The starting design is an antibody Fv set against a largely helical surface of a sigma factor-like helix-turn-helix DNA-binding protein from an unclassified Sphingomonas. All structures and effects on binding described here are computed estimates, presumably reasonable but not measured.

Target sequence: MTRRAREAAELVRLAAAIDTLPMAERAVYLLGAVDGLDYPRIGFRLGLSVEEVERLTASAVLAVSRALDRDDEPQKPQE

Starting design: VH: EVQLVQSGAEVKKPGESLKISCKGSGYDVTDLNLGWVRQMPGKGLEWMGIIGLHDGDIRYSPSFQGQVTISADKSITTAYLQWSSLKASDTAMYYCARLRINLEESSFHWGQGTLVTVSS VL: DIVMTQTPLSSPVTLGQPASISCRSSQSLNPLILALLSYWLQQRPGQPPRLLIYEASKRASGVPDRFSGSGAGTDFTLKISRVEAEDVGVYYCMQSDDEPRTFGGGTKVEIK

The two are predicted to dock like this:
């Protein structure tokens, strides 16, 4: 697999992982991690406190990271 | 179940000042972001600006920046919309509204509206 | 500013027949966010607006299933499968993807 083909596949997997998140987590993830907004601005757009944005962001980032790491793992040998 | 209750209708003359209010009640009102929406007679809806009650941060829509003042009194969960000098073109219905993205759904609450009539 | 363009301006409909309202946004830099933060509102005569549809296609609590929303990218549609007398009013699309929040110009639904 070329580097360019692998990077395209990773973007598809990222989009799929984001799509599985609950509504609020998906919104904070897209605005923060993808669009680069800070937490106060995310809170303003979504009607959430900064504390809520922090908690939702942490949960979303963890879920996305776990989904991407799982997809990158080699096929385990049969046991 | 947030409820938004606005102050009563106003009849004013050009040049007068005015301050109208929107009081939020219900659970979790400390995190309330309140916005003001204008509806001119026979026209559509326009966002004017939004204030966060928890921190007092304000964001105006560009066409309303410098035209009105949005403020809040956090201790009574109330937002205000204020004019220093009313114009006849300020005649409109003014709504307060709250949009919130909850974990699995959106909620969008509206006050009953405050009719402001400015005539000579 | 994201401009939300609604068509038609007026939709006179025979009672019991369907109505369809279109909304197009001027921008779609991130279509996932725009669909996520897109809404349909109903304003009955003399009443404040109320939420019908959020996330482009999800019905708010208490909204009858004759209302449906669809769309992705920049194009969104609200359909009423069978218009009833209580559906008379003005319908607005709205986005909260970018500041400022903006409404469409409105579509008046009326019984002919």
């Amino acid at each position: 697999m070329t580097r360019r083909a692998r990077e395209a596949a990773e973007l598809v997997r990222l989009a799929a992982a984001i799509d599985t998140l609950p509504m609020a987590e998906r919104a904070v993830y897209l605005l923060g991690a993808v669009d680069g907004l800070d937490y106060p601005r995310i809170g303003f757009r979504l009607g959430l406190s900064v504390e809520e944005v922090e908690r939702l962001t942490a949960s979303a980032v963890l879920a996305v990271s776990r989904a991407l790491d799982r997809d990158d793992e080699p096929q385990k040998p049969q046991e | 179940e947030v409820q938004l209750v606005q102050s009563g209708a106003e009849v004013k003359k050009p040049g007068e000042s005015l301050k109208i209010s929107c009081k939020g009640s219900g659970y979790d009102v400390t995190d309330l972001n309140l916005g003001w929406v204008r509806q001119m007679p026979g026209k559509g809806l326009e966002w004017m600006g939004i204030i966060g009650l928890h921190d007092g941060d304000i964001r105006y829509s560009p066409s309303f920046q410098g035209q009105v003042t949005i403020s809040a009194d956090k201790s009574i969960t109330t937002a205000y919309l204020q004019w220093s000098s009313l114009k006849a073109s300020d005649t409109a219905m003014y709504y307060c509204a709250r949009l919130r993205i909850n974990l699995e759904e959106s909620s969008f609450h509206w006050g009953q509206g405050t009719l402001v009539t400015v005539s000579s | 500013d994201i401009v939300m363009t609604q068509t038609p301006l007026s939709s006179p409909v025979t009672l019991g027949q369907p109505a369809s309202i279109s909304c197009r946004s001027s921008q779609s830099l991130n279509p996932l966010i725009l669909a996520l933060l897109s809404y349909w509102l109903q304003q009955r005569p003399g009443q404040p607006p109320r939420l019908l549809i959020y996330e482009a296609s999800k019905r708010a609590s208490g909204v009858p299933d004759r209302f449906s929303g669809s769309g992705a990218g920049t194009d969104f549609t609200l359909k009423i499968s069978r218009v009833e007398a209580e559906d008379v009013g003005v319908y607005y699309c709205m986005q909260s993807d970018d500041e400022p929040r903006t409404f469409g110009g409105g579509t008046k639904v009326e019984i002919k």

Residues are numbered sequentially along each chain. The heavy-chain CDR-H3 loop lies across target Pro22 to Ala24 and Leu46 to Leu48, while CDR-H2 covers target Phe44. The light-chain CDR-L1 loop rests on the target helix bearing Ala27, Leu30 and Leu31, and CDR-L3 gathers around target Arg45.

In trial 1, the variant with heavy-chain I101V, L103E and E104N looks like a better binder than the start in the prediction, and becomes the current lead. Val101 keeps the contacts of isoleucine with target Met23, Ala24 and Leu46. Glu103 preserves the backbone hydrogen bonds to target Met23 and Ala24, despite the like charge of target Glu25 nearby. Asn104 eases away from target Pro22, and heavy-chain Asn102 gains a backbone hydrogen bond with target Ala24, suggesting a better-seated loop.

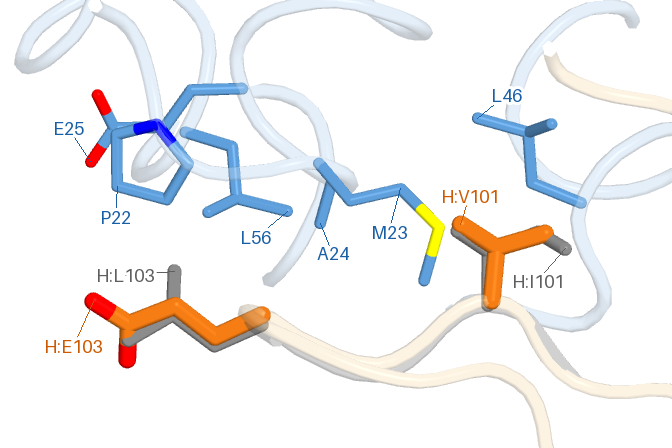
Heavy-chain I101V and L103E, with old side chains gray, new ones orange, and target residues including Pro22, Met23, Ala24 and Leu46 blue. Here and below, any dashes link polar atoms that lie close in one sampled model; only those that persist from model to model count as bonds in the text.

Trial 2 combines heavy-chain I50V, G52Y and E103V, which are predicted to render the binder far less sticky toward the target. The valines retain the earlier packing, and Tyr52 reaches target Gly43 and Gly47 to Ser49, where glycine only grazed Phe44. However, heavy-chain Arg100 loses its hydrogen bond to target Gly47. The ring may disturb this region, though the contacts do not clearly explain so large a decline.

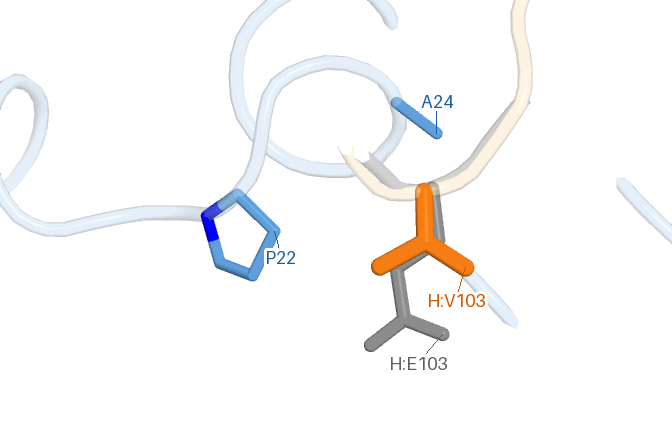
Heavy-chain E103V beside target Pro22 and Ala24.

With heavy-chain R100W and light-chain L36F in trial 3, the modelled hold on the target loosens greatly. In the current lead, Arg100 pairs with target Glu52 and bonds to the Gly47 backbone, while Leu36 fits against target Met23, Arg26 and Ala27. The variant cannot be placed reliably, so lost charge pairing and crowding are only possible causes.

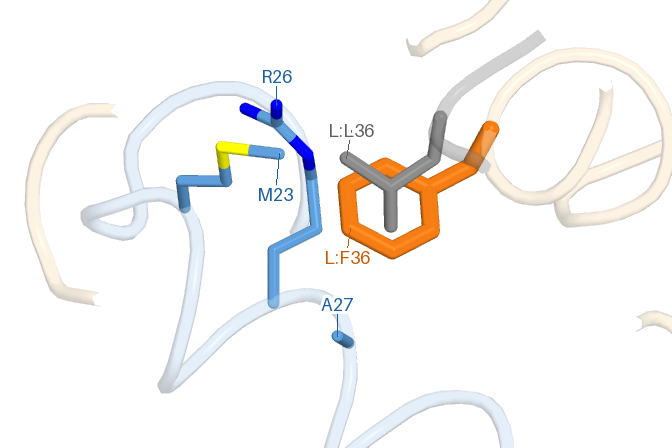
Light-chain L36F with target Met23, Arg26 and Ala27.

If we introduce heavy-chain N33Y and S107T in trial 4, we see tighter predicted binding, and both substitutions are carried forward. Asn33 leaned only on target Gly47, whereas Tyr33 spreads over Gly43, Phe44, Gly47 and Leu48 and hydrogen-bonds to the Leu48 backbone. Glycines leave a shallow surface that suits a flat ring. Since neither side chain at heavy-chain position 107 makes lasting contact, the tyrosine is the likelier contributor.

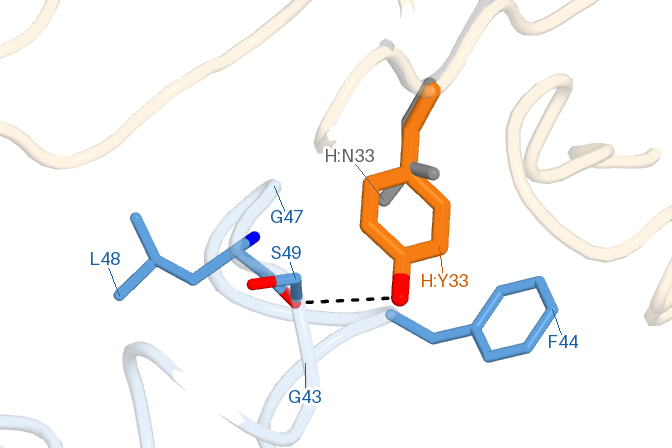
Heavy-chain N33Y with target Gly43, Phe44, Gly47 and Leu48.

The trial 5 variant, with heavy-chain D31N, G52N and S106A and light-chain I33L, is predicted to bind more tightly than the current lead, and replaces it. Asn52 and Ala106 turn glancing contacts into packing on target Phe44 and Met23, respectively, and Asn31 removes a negative charge near target Glu52. Light-chain Leu33 keeps target Leu30 and Leu31 but leaves Asp35. Together these changes seem to outweigh the loss of bonds from light-chain Ser96 and Asp98 to target Arg45.

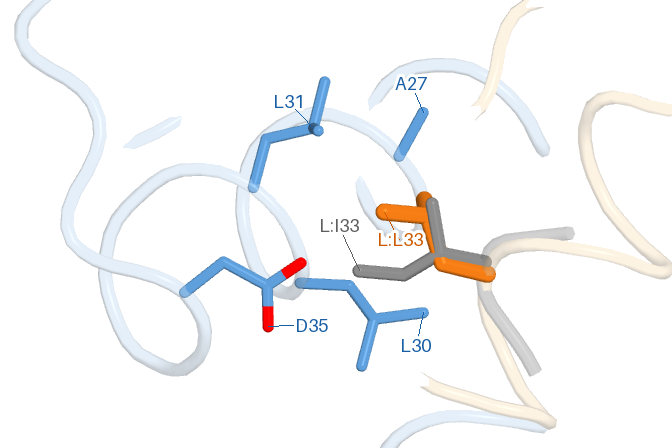
Light-chain I33L among target Ala27, Leu30, Leu31 and Asp35.

In trial 6, the variant with heavy-chain N31S, Y33W and R100F and light-chain E55P looks, as modelled, like a much worse binder. It removes the Tyr33 hydroxyl and the charges that pair with target Glu52 and Arg26. No dependable bound arrangement emerges, so the cost cannot be divided among the substitutions.

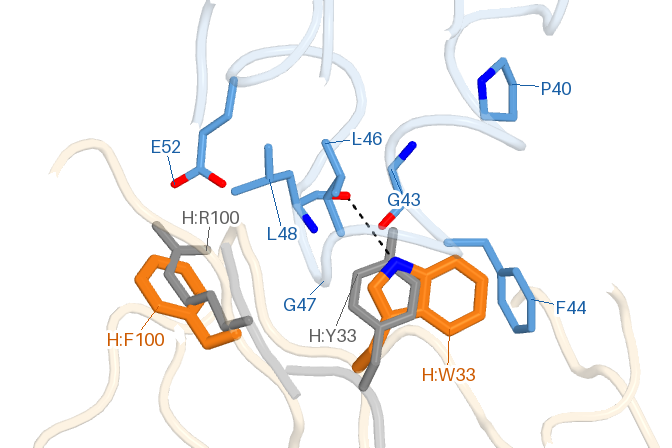
Heavy-chain Y33W and R100F with target Phe44, Gly47, Leu48 and Glu52.

Light-chain Y54L, D98S and R101W, in trial 7, make the binder much less sticky in the prediction. Leu54 still meets target Met23, and position 98 remains peripheral. Trp101 lies against target Arg45 but lacks the hydrogen bonds that arginine gave to the Phe44 and Arg45 backbone, and light-chain Glu99 loses its salt bridge with target Arg41. Packing is probably a poor replacement for these polar links.

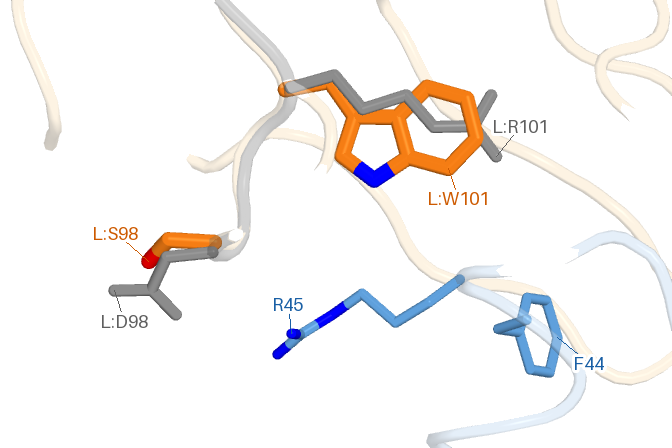
Light-chain R101W and D98S beside target Phe44 and Arg45.

With heavy-chain Y33F and light-chain L33A and D97S in trial 8, the computed hold is essentially unchanged, and the current lead stays. Phe33 covers the same surface as tyrosine without the hydrogen bond, suggesting that the ring matters more than the hydroxyl. Ala33 gives up target Leu31, but Ser97 removes a like charge near target Asp35 and light-chain Asp98 regains its salt bridge with target Arg45. Gains and losses may cancel.

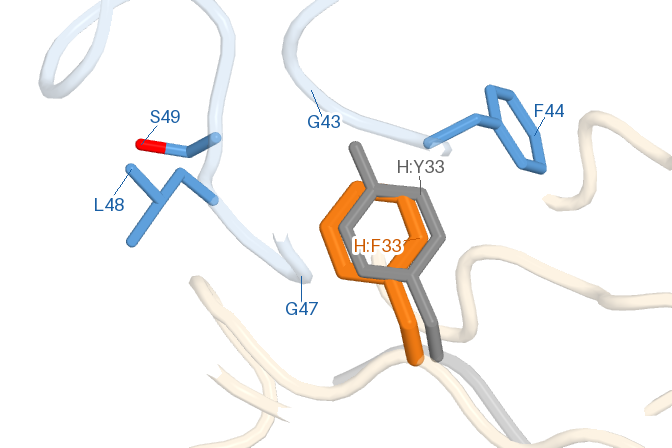
Heavy-chain Y33F with target Gly43, Phe44, Gly47 and Leu48.

If we introduce heavy-chain E103D and light-chain L37V in trial 9, we see far looser predicted binding. Asp103 still touches target Pro22 and bonds to Ala24, but loses the backbone pairing with Met23. The shorter Val37 no longer reaches target Leu46, and heavy-chain Arg100 and Ala106 also lose packing. A gap in the hydrophobic contact is a plausible cause.

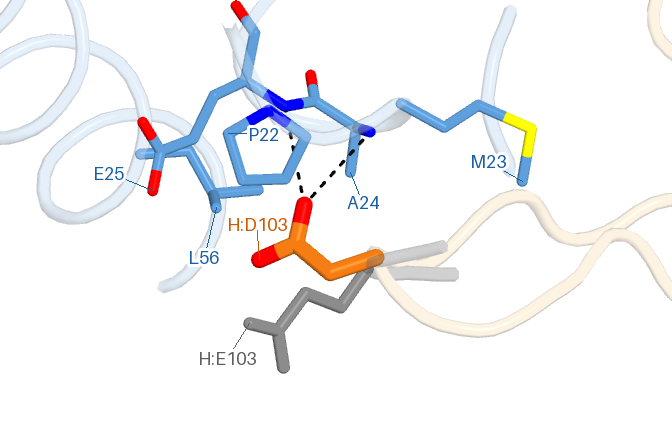
Heavy-chain E103D near target Pro22, Met23, Ala24 and Glu25.

The trial 10 variant, carrying heavy-chain N31S, N102M and E105N with light-chain E55S, is expected to bind less tightly than the current lead. Ser31 gains contact with target Ser49, but Ser55 cannot keep the salt bridge to target Arg26. Heavy-chain positions 102 and 103 both lose their backbone hydrogen bonds with target Ala24, so CDR-H3 appears partly unseated.

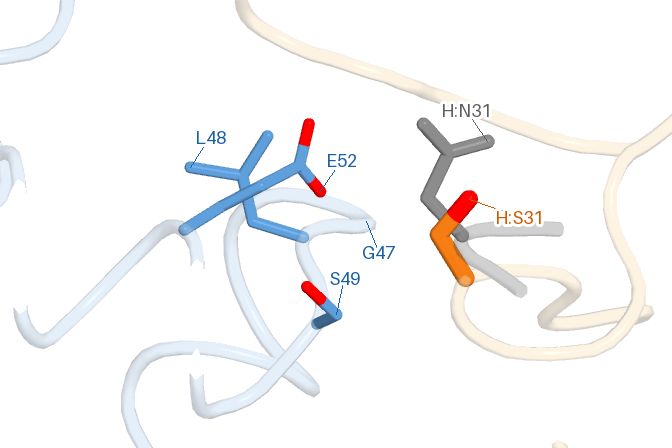
Heavy-chain N31S near target Gly47, Leu48, Ser49 and Glu52.

In trial 11, the variant with heavy-chain E103D and light-chain D97A and D98E looks neither better nor worse in the prediction, and is not adopted. Here Asp103 leaves target Pro22 but retains the backbone pairing with Met23 and Ala24. Ala97 still bonds to target Arg45 through its backbone, and Glu98 stays marginal. Aspartate can therefore be tolerated at heavy-chain position 103, which points toward light-chain L37V, or the combination, as the trouble in trial 9.

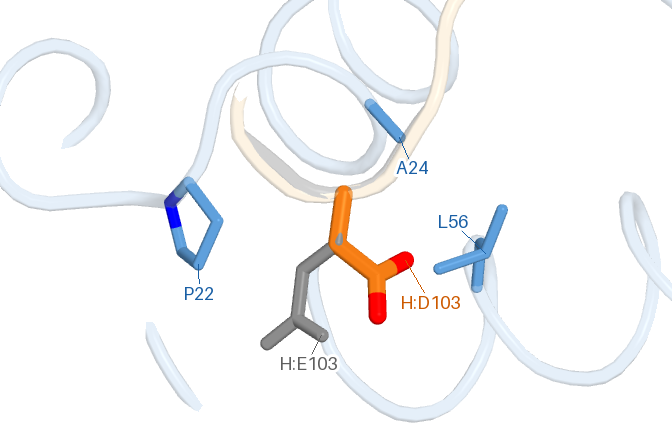
Heavy-chain E103D with target Pro22, Ala24 and Leu56.

Trial 12 brings heavy-chain Y33N, N52G, V101I and N104D, which are computed to leave the binder far less sticky. Ile101 and Asp104 make much the same contacts as their predecessors. Asn33 and Gly52, however, only skim the surface around target Phe44, and heavy-chain Ala106 loses its packing on target Met23. The result is consistent with a need to cover both patches.

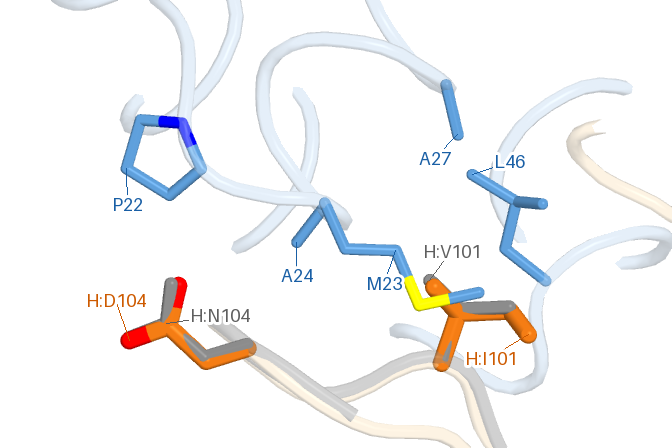
Heavy-chain V101I and N104D with target Pro22, Met23, Ala24 and Leu46.

With heavy-chain R100G and light-chain N30W and D97W in trial 13, the predicted hold loosens sharply. Glycine forfeits the contacts of arginine with target Leu48 and Glu52, although heavy-chain Arg98 takes over a hydrogen bond to target Gly47. Trp30 trades a hydrogen bond with target Asp35 for packing on Val34, while Trp97 keeps its backbone bond to target Arg45. CDR-H3 also loses contacts at target Pro22 and Ala24, perhaps because glycine makes it more flexible.

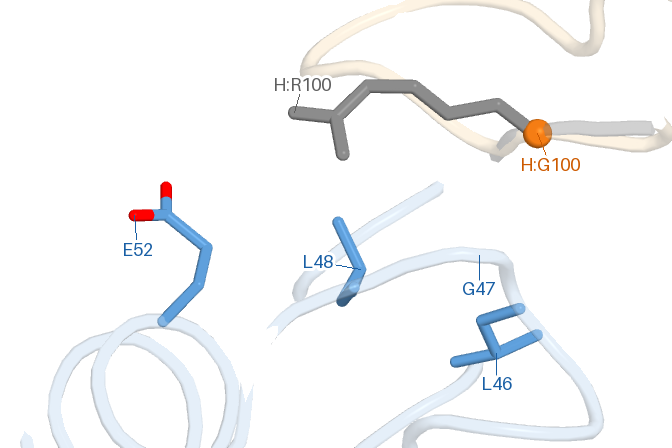
Heavy-chain R100G with target Leu46, Gly47, Leu48 and Glu52.

If we introduce heavy-chain R100N and E103R in trial 14, we see looser modelled binding. Asn100 preserves the hydrogen bond to target Gly47 but lacks the reach and charge to engage Leu48 and Glu52. Arg103 keeps the backbone pairing and adds a salt bridge with target Glu25, which apparently does not compensate.

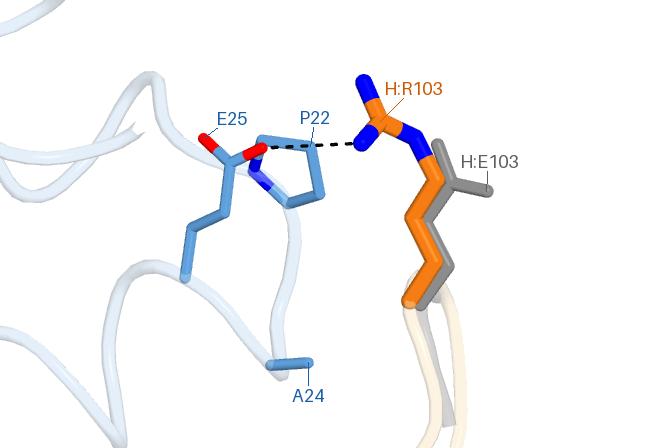
Heavy-chain E103R beside target Pro22, Ala24 and Glu25.

The trial 15 variant, with heavy-chain E103W and N104V and light-chain Y54L and E99Y, is predicted to bind far less tightly than the current lead. Trp103 adds packing on target Glu25 and Leu56, and the contacts of Val104 and Leu54 change little. Tyr99 merely brushes target Arg45, where glutamate formed salt bridges with both Arg41 and Arg45. That loss is a likely cause, although Y54L, also present in trial 7, may contribute.

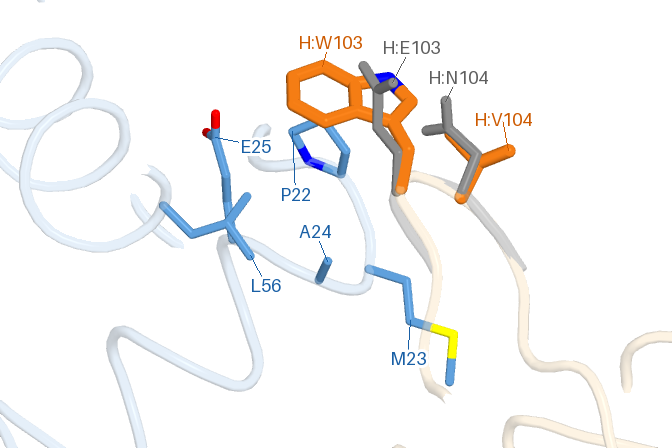
Heavy-chain E103W and N104V with target Pro22, Met23, Glu25 and Leu56.

The best design overall is that of trial 5, which also carries the substitutions of trials 1 and 4 and is predicted to bind far better than the start, with a confidently modelled interface.

Final design: VH: EVQLVQSGAEVKKPGESLKISCKGSGYDVTNLYLGWVRQMPGKGLEWMGIINLHDGDIRYSPSFQGQVTISADKSITTAYLQWSSLKASDTAMYYCARLRVNENEATFHWGQGTLVTVSS VL: DIVMTQTPLSSPVTLGQPASISCRSSQSLNPLLLALLSYWLQQRPGQPPRLLIYEASKRASGVPDRFSGSGAGTDFTLKISRVEAEDVGVYYCMQSDDEPRTFGGGTKVEIK

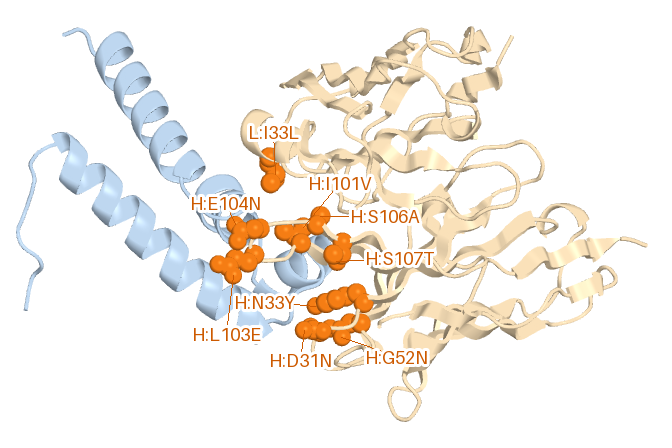
The whole final complex, with the target pale blue, the binder pale orange and side chains that differ from the start as orange spheres.

Because the substitutions come in groups, the preferences of single positions are inferences. The predictions favor a tyrosine or phenylalanine ring at heavy-chain position 33, lying over target Gly43 and Gly47, with heavy-chain Asn52 against target Phe44. They favor arginine at heavy-chain position 100, which supplies a hydrogen bond, packing and a salt bridge at once. Heavy-chain residues 101 to 103 do best when their backbone stays paired with target Leu46, Met23 and Ala24, as it does alongside the compact Val101 and Ala106. On the light chain, the preferred set is Leu36 and Leu37 on the hydrophobic surface, Glu55 and Glu99 opposite the target's arginines, and Arg101 bonding to its backbone, while positions 97 and 98 are more permissive. The changes to avoid are removing these charged anchors, shortening light-chain Leu37, and adding bulky aromatic rings at the expense of existing hydrogen bonds and salt bridges.